# A nanobody against ribonuclease P protein, substitution by substitution

Let's begin with the surface our nanobody covers: a helix near the end of the target chain, together with a neighboring strand and loop. The target is the protein component of ribonuclease P from Gloeobacterales.

Here is the target sequence: MLPKCHRLRRHRDFEQVHRRGRRHSTARLHLLILRDDGGASRIGITTSRKVGNAVRRNRWRRLIRESLREVLPKIAPGYKIVVVVRSQPQEAEVPAYLEVRAEVHSLLLTSGVLAEGSTGA

And here is the starting nanobody: QLQLVESGGGLVQAGGSMRLSCAASGSISGYLMGWHRQAPGKQRELVAAIVRSLTTYDDSVKGRFTISRDNTKNTVYLQMNSLKVEDTAVYYCARLPNGTDDATYYWGQGTQVTVSS

Predicted structure:
Amino acid sequence: MLPKCHRLRRHRDFEQVHRRGRRHSTARLHLLILRDDGGASRIGITTSRKVGNAVRRNRWRRLIRESLREVLPKIAPGYKIVVVVRSQPQEAEVPAYLEVRAEVHSLLLTSGVLAEGSTGA
Amino acid sequence: QLQLVESGGGLVQAGGSMRLSCAASGSISGYLMGWHRQAPGKQRELVAAIVRSLTTYDDSVKGRFTISRDNTKNTVYLQMNSLKVEDTAVYYCARLPNGTDDATYYWGQGTQVTVSS
């Protein structure tokens, strides 16, 4: 789980980010980003039934949460962020953690909300 | 229609080192680049990835492999040290889509790495 101060939980906030946020994309993910006033950035994850059954959706959420936790201290404050899992073919497997992490981290970096690493590998 | 060409593979004894190169026909600046490998009878798997200065590694190669890039040469490298027999695979360079609506992966042809005991 992400710390409470970094969780986007209100339905209204998800709707606002979906409606007004800037979108960045990889093959499997959208990152939606909306400027917020002060405080720690808050992050939510959405999946739909088009992603797969409950097992697949829960695996996606777990992998994305883990990848976010790794870089959470480097995420700039003042944003509402939603990670959206894009529609997948029904036979598609959920990717390995390393691939999900690479996509999540790439989106955070290219969107400008992730400070570039200094000493980390 | 980006083209990626891997080179540097071959035969090496366990404990040895090898450096793979991936030359791109166009700019790779700002893109997520990765090295994947496919061992006999196994699925292709991501081994290392880089976007700008941020790198990530599979646990099985962490501390032994280093991914790097030279944007002026449009080239990505994989330095492989302390090689093990289980590192034997065809290694593929890839450019993964990021920041666009196009979900296209670009793959190289692969280069064979064989680690003998």

Every effect on binding you will meet, like every structure, comes from computation rather than experiment. Residues are numbered sequentially along each chain, not by an antibody scheme. Substitutions are always in the binder, and each mutant is built from, and compared with, the best design so far.

## Leucine 54 to valine

Leu54 sits in CDR2, the second binding loop. The starting design has no reliable placement on the target, so we cannot say what it touches. Valine scores below the start. Its placement is also uncertain, which leaves the loss unexplained, and we keep leucine.

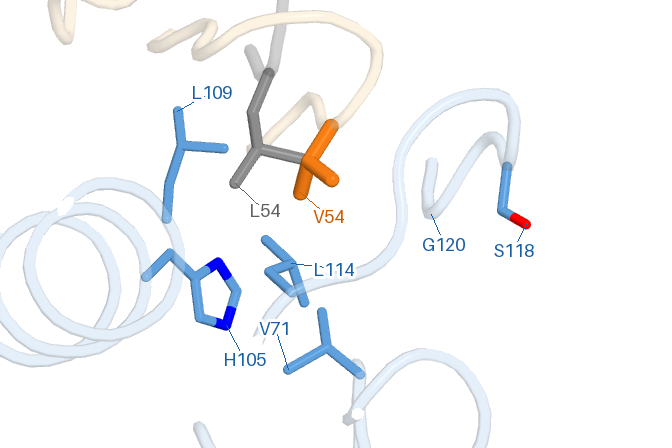
Leucine 54 to valine, with the old side chain gray, the new one orange, and target residues including His105 and Leu109 blue. Throughout, dashed lines are the polar contacts of just the one model drawn; some don't hold up in repeat predictions, and the text doesn't count them.

## Proline 97 to glycine

Pro97 lies in CDR3, its contacts likewise unknown. With glycine here, the mutant scores far above the start and becomes the best design so far. The nanobody now has a well-defined position, yet Gly97 only grazes target Ser25 and Thr26. The gain probably comes from the backbone: removing proline's ring may let the loop adopt a shape that fits.

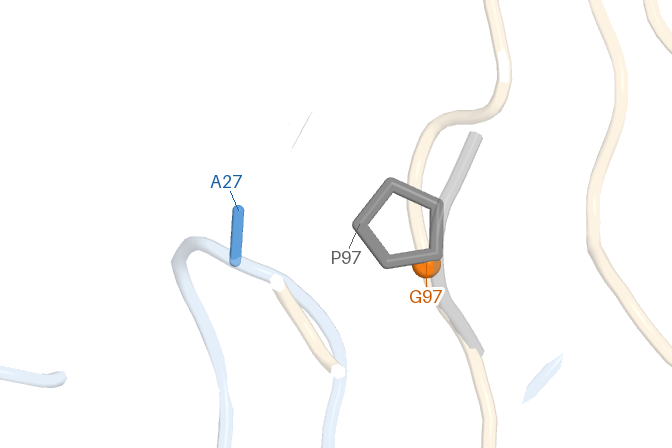
Proline 97 to glycine, with target Ala27.

## Leucine 32 to isoleucine, tyrosine 57 to arginine

Leu32, in CDR1, rests against Ala102, Glu103 and Ser106 of the target helix, while Tyr57, in CDR2, brushes target Leu98. The pair is predicted to be strongly deleterious. The complex can no longer be modelled with confidence, so we cannot tell whether isoleucine's branching or arginine's charge is responsible.

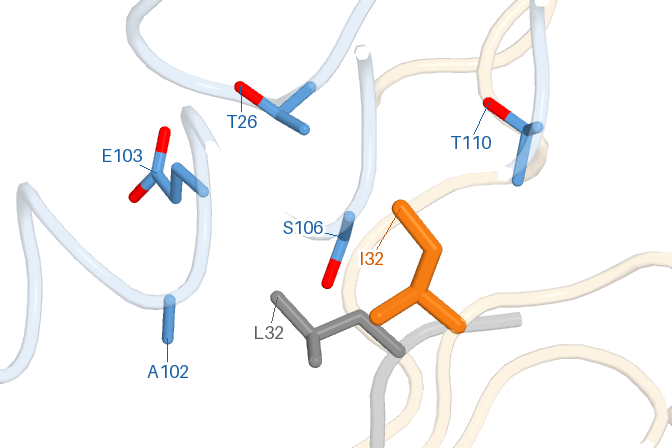
Leucine 32 to isoleucine, with target Ala102, Glu103 and Ser106.

## Arginine 52 to asparagine, leucine 54 to valine

Both CDR2 residues lean on target Leu109. Arg52 also hydrogen-bonds to its backbone, and Leu54 reaches target His105 and Thr119. This mutant scores far below the best design so far. It has no dependable placement, perhaps because the shorter side chains cannot cover that hydrophobic spot.

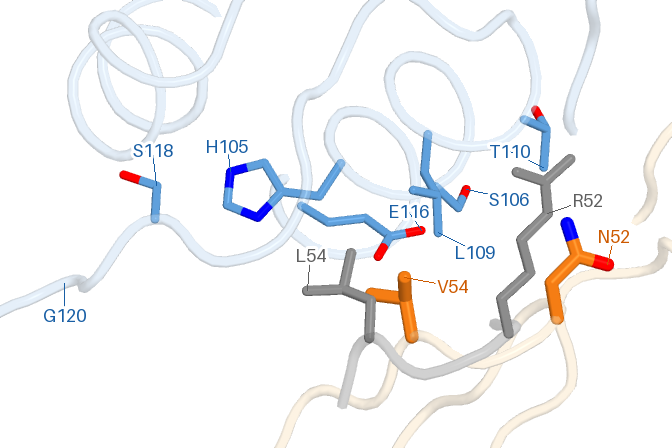
Arginine 52 to asparagine and leucine 54 to valine, with target His105, Leu109 and Glu116.

## Threonine 56 to leucine, asparagine 98 to valine

Thr56, in CDR2, contacts target Leu98. The binder's own Asn98, in CDR3, skims target Ser25, Thr26 and Thr110. Together the substitutions are predicted to be beneficial, and we carry both forward.

Leu56 now lies against target Arg101, Ala102 and Ala121, and Val98 against target Thr110, although binder Asp58 slips from target Leu98. Better nonpolar packing is a plausible reason, but neither substitution can take the credit alone.

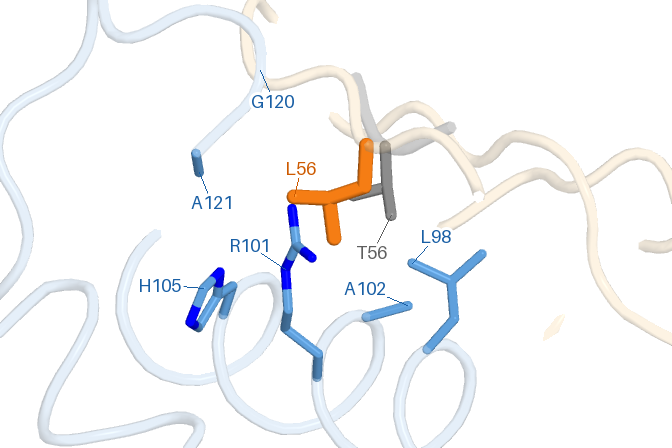
Threonine 56 to leucine, with target Leu98, Arg101, Ala102 and Ala121.

## Arginine 52 to glycine, threonine 100 to serine

Arg52 now touches target Leu109 and Thr110, hydrogen-bonds to the Leu109 backbone and forms a salt bridge with target Glu116. Thr100, in CDR3, just reaches target Arg23 and Ser25. The mutant scores below the best design so far. Gly52 hardly meets Leu109 and Ser100 remains marginal, so I suspect the missing arginine.

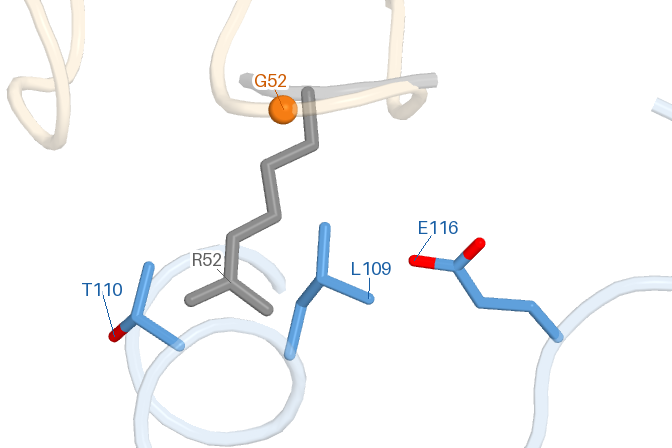
Arginine 52 to glycine, with target Leu109, Thr110 and Glu116.

## Valine 51 to glutamate, glycine 99 to histidine, tyrosine 105 to arginine

Val51, in CDR2, sits on target Ser106. In CDR3, Gly99 shares a backbone hydrogen bond with target Ser25, while Tyr105 covers target Ala27 and Arg28 and hydrogen-bonds to Arg28 and Glu103. The combination is predicted to be deleterious.

Glu51 gains hydrogen bonds to target Ser106 and Thr110, and His99 keeps the backbone bond. Arg105 forms a salt bridge with target Glu99 but approaches the positive Arg28. Repulsion, the cost of burying glutamate and lost packing at binder Leu32 and Arg52 may outweigh the new bonds.

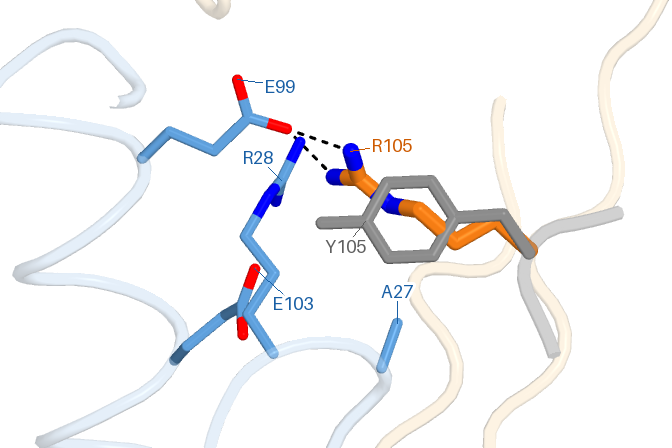
Tyrosine 105 to arginine, with target Ala27, Arg28, Glu99 and Glu103.

## Leucine 32 to asparagine, leucine 54 to isoleucine

Both leucines lie along the target helix, the first on Ala102, Glu103 and Ser106, the second on His105 and Leu109. Replacing them scores far below keeping them. Asn32 trades its packing for a hydrogen bond to Ser106, and Ile54 keeps Leu109 but exchanges His105 for target Thr119. Despite small gains elsewhere, the helix seems less well covered.

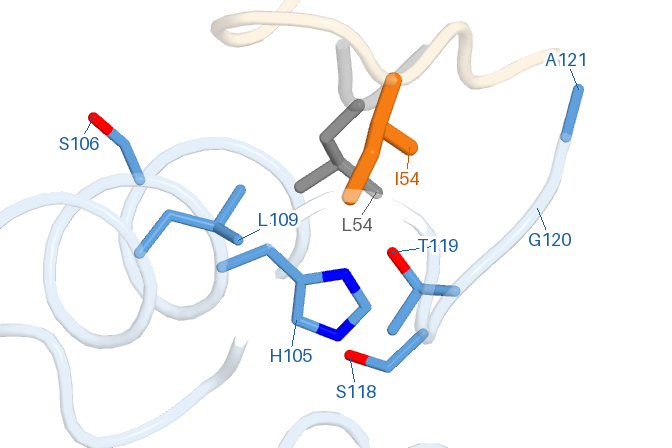
Leucine 54 to isoleucine, with target His105, Leu109 and Thr119.

## Leucine 32 to arginine, serine 53 to lysine

Leu32 occupies that same helical patch, and Ser53, in CDR2, hydrogen-bonds to the backbone of target Gly117. These substitutions are predicted to be severely deleterious. No trustworthy complex emerges. A long, charged arginine may fit poorly in leucine's place, though the lysine could contribute too.

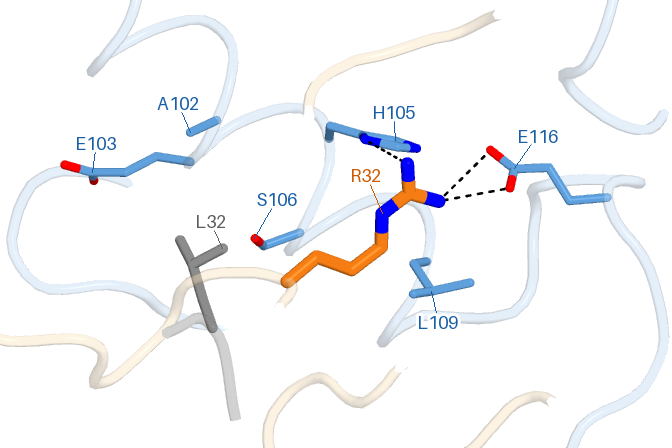
Leucine 32 to arginine, with target Ala102, Glu103 and Ser106.

## Arginine 52 to lysine, leucine 54 to valine

Arg52 spans target Leu109, Thr110 and Glu116, and Leu54 covers target His105 and Leu109. This pair scores far below the best design so far. Lys52 makes neither the backbone hydrogen bond nor the salt bridge, and Val54 loses His105. Preserving charge and hydrophobicity is apparently not enough without the reach and shape.

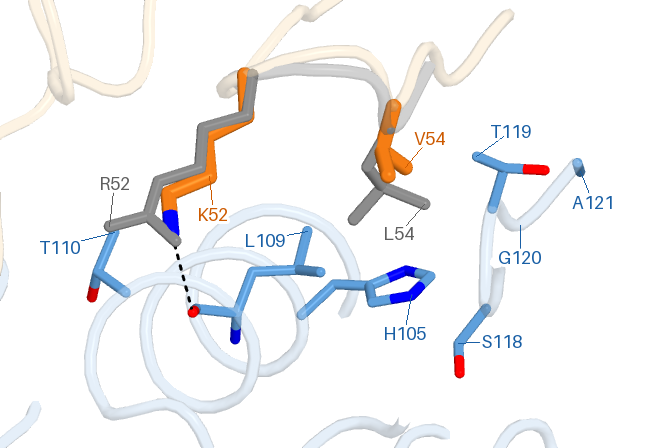
Arginine 52 to lysine and leucine 54 to valine, with target His105, Leu109 and Thr110.

## Leucine 32 to phenylalanine, valine 51 to tyrosine, threonine 55 to isoleucine

Leu32 and Val51 both press on target Ser106, while Thr55, in CDR2, bonds backbone to backbone with target Ala121. The predicted effect is strongly deleterious. With the placement now uncertain, there are no contacts to read, but aromatic rings may be too bulky this close to the helix.

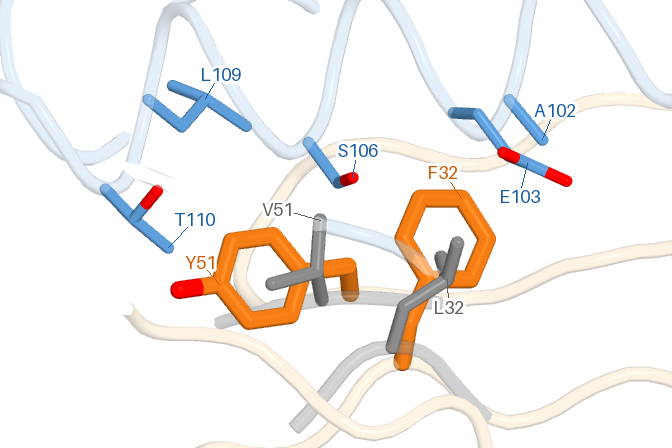
Leucine 32 to phenylalanine and valine 51 to tyrosine, with target Ala102, Ser106 and Leu109.

## Leucine 56 to lysine

Leu56 nestles against target Arg101, Ala102 and Ala121. Lysine scores far below leucine. It gains a hydrogen bond to target His105 but brings its positive charge close to Arg101, and binder Leu32 loses contact with Ala102. This substitution stands alone, so it owns the loss, with charge repulsion the likely cause.

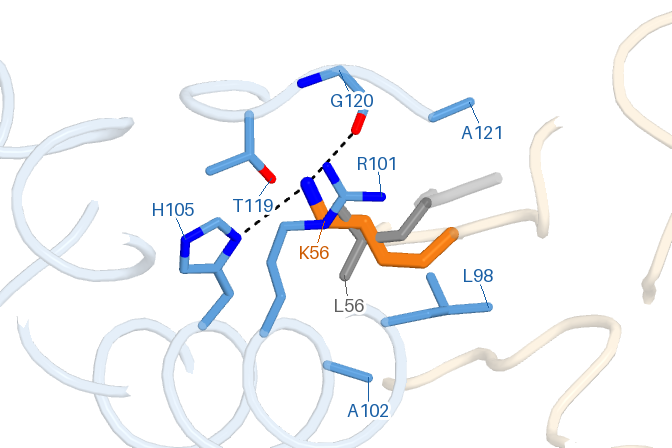
Leucine 56 to lysine, with target Arg101, Ala102 and His105.

## Arginine 52 to glycine

Now we change only Arg52, with its bonds to the target's Leu109 backbone and Glu116. Glycine is predicted to be deleterious. Both bonds vanish, and although binder Val51 picks up contact with Leu109, that seems not to compensate. Removing this side chain is therefore costly even with binder Thr100 left in place.

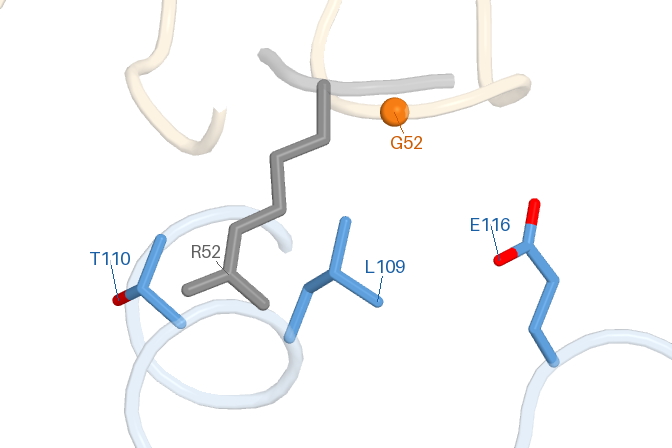
Arginine 52 to glycine, with target Leu109, Thr110 and Glu116.

## Arginine 52 to tyrosine, threonine 55 to asparagine, aspartate 58 to valine

Along CDR2, Arg52 holds target Leu109 and Glu116, Thr55 pairs with the backbone of target Ala121, and Asp58 lightly meets target Leu98. The result scores far below the best design so far. Tyr52 retains only packing against Leu109, Asn55 has no lasting contact, and Val58 stays peripheral. The lost polar links plausibly explain the drop.

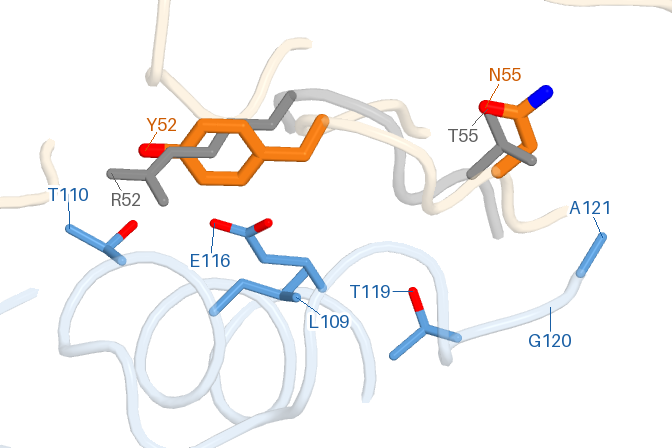
Arginine 52 to tyrosine and threonine 55 to asparagine, with target Leu109, Glu116 and Ala121.

## Arginine 52 to serine, serine 53 to threonine, threonine 100 to glutamine

Arg52 and Ser53 engage neighboring target residues, Glu116 and Gly117, while Thr100 grazes target Arg23 and Ser25. This set is predicted to be deleterious. Ser52 scarcely reaches target Leu109, Thr53 loses the hydrogen bond to Gly117, and Gln100 remains at the fringe. Again, CDR2 appears to release the target's tail.

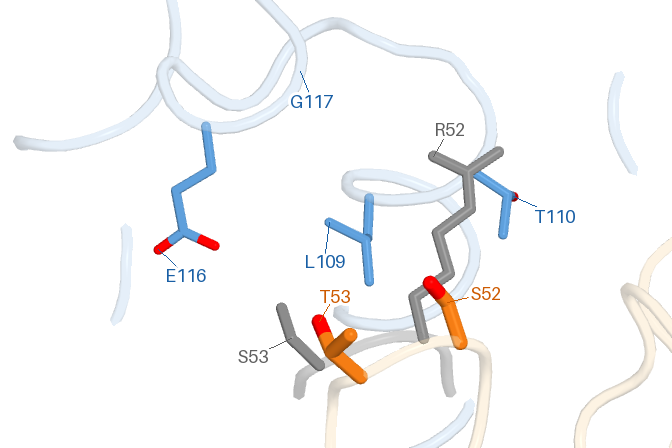
Arginine 52 to serine and serine 53 to threonine, with target Leu109, Glu116 and Gly117.

## Leucine 54 to phenylalanine, threonine 55 to glutamine, valine 98 to isoleucine

Leu54 contacts target His105 and Leu109, Thr55 bonds to target Ala121, and Val98 rests on target Thr110. The mutant scores below the best design so far. Phe54 keeps leucine's partners and Ile98 adds target Thr26 and Ser106, but Gln55 disengages. The lost backbone bond, or crowding by the larger side chains, may offset the extra packing.

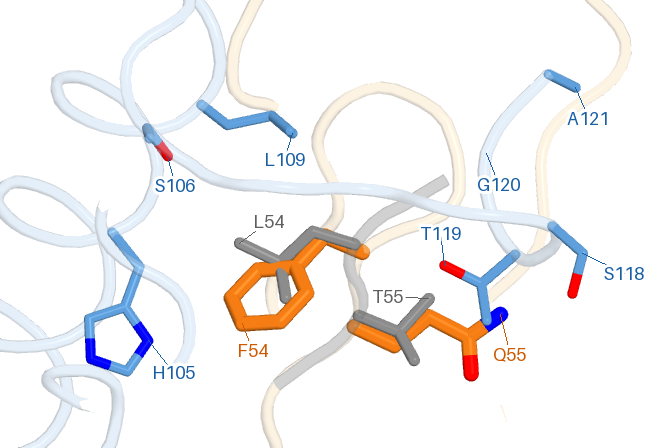
Leucine 54 to phenylalanine and threonine 55 to glutamine, with target His105, Leu109 and Ala121.

## Leucine 56 to asparagine, tyrosine 57 to valine, tyrosine 105 to glutamate

Leu56 lies on target Arg101, Ala102 and Ala121, and Tyr57 brushes target Leu98 and Arg101. Tyr105 covers target Ala27 and Arg28, with hydrogen bonds to Arg28 and Glu103. This mutant scores above the best design so far and takes its place.

Asn56 hydrogen-bonds to Arg101 while still packing there, and Val57 stays marginal. Binder Asp58 settles back onto target Leu98, and binder Val98 gains a backbone bond with target Ser25 and contact with target Ser106. Glu105 keeps Ala27 but loses tyrosine's hydrogen bonds and sits near the negative Glu103. A better overall seating may explain the gain, and we cannot assume each substitution helps.

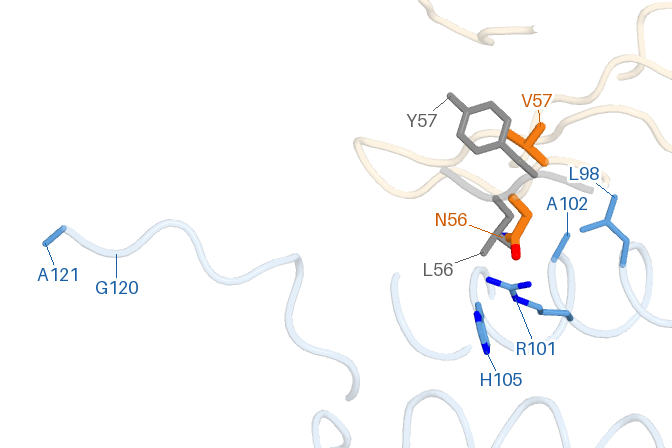
Leucine 56 to asparagine and tyrosine 57 to valine, with target Leu98, Arg101 and Ala102.

## Valine 51 to glutamate, arginine 52 to tyrosine, alanine 103 to aspartate

Val51 touches target Ser106 and Leu109, Arg52 keeps its salt bridge to target Glu116, and Ala103, in CDR3, sits against target Ser25 and Thr26. The substitutions are predicted to be highly deleterious. The nanobody has no reliable position, possibly because acids enter closely packed sites just as the salt bridge is removed.

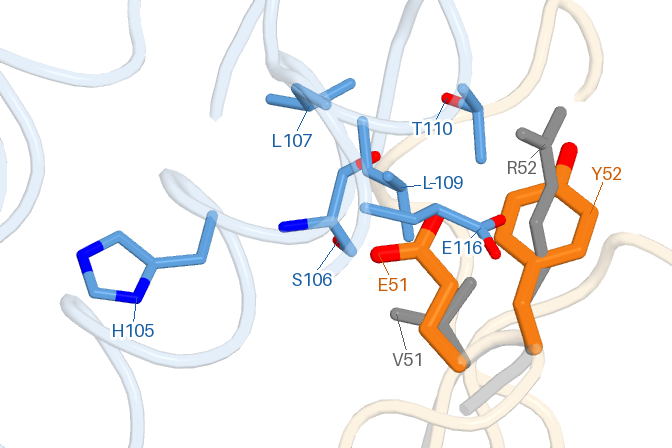
Valine 51 to glutamate and arginine 52 to tyrosine, laid onto the earlier design's pose, with target Ser106, Leu109 and Glu116.

## What this target wants from a binder

The best design overall carries Asn56, Val57, Gly97, Val98 and Glu105. It scores far above the start, and its interface is modelled with confidence.

Here is its sequence: QLQLVESGGGLVQAGGSMRLSCAASGSISGYLMGWHRQAPGKQRELVAAIVRSLTNVDDSVKGRFTISRDNTKNTVYLQMNSLKVEDTAVYYCARLGVGTDDATEYWGQGTQVTVSS

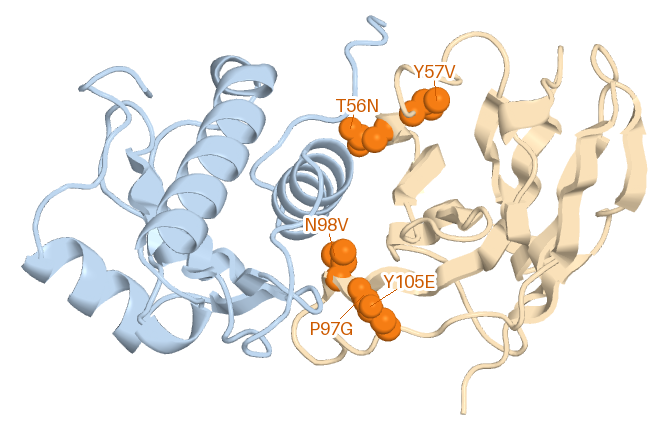
The whole final complex, with the target pale blue, the binder pale orange and side chains that differ from the start as orange spheres.

So what should you take away? Along the target helix, the predictions favor modestly sized aliphatic side chains: binder Leu32, Val51 and Leu54 cover the stretch from target Ala102 to Leu109. Framework Leu46 and CDR2 Asp58 extend that coverage to target Leu98. Arginine is preferred at binder position 52, where it both packs against Leu109 and pairs with target Glu116. Facing target Arg101, position 56 does well with an uncharged residue, leucine or asparagine.

In CDR3, the predictions favor glycine over proline at 97. Compact Val98 and Ala103 meet the target's strand and loop around Ser25, with Val98 also reaching the helix.

The clearest things to avoid, each seen in isolation, are lysine at 56, glycine at 52 and valine at 54. Mutants with polar, charged or aromatic residues at 32 or 51, or with replacements for Ser53 or Thr55, also score lower, though always alongside other substitutions. Above all, judge a new hydrogen bond by what it displaces: the predictions favor designs that keep the helix covered and Arg52 engaged.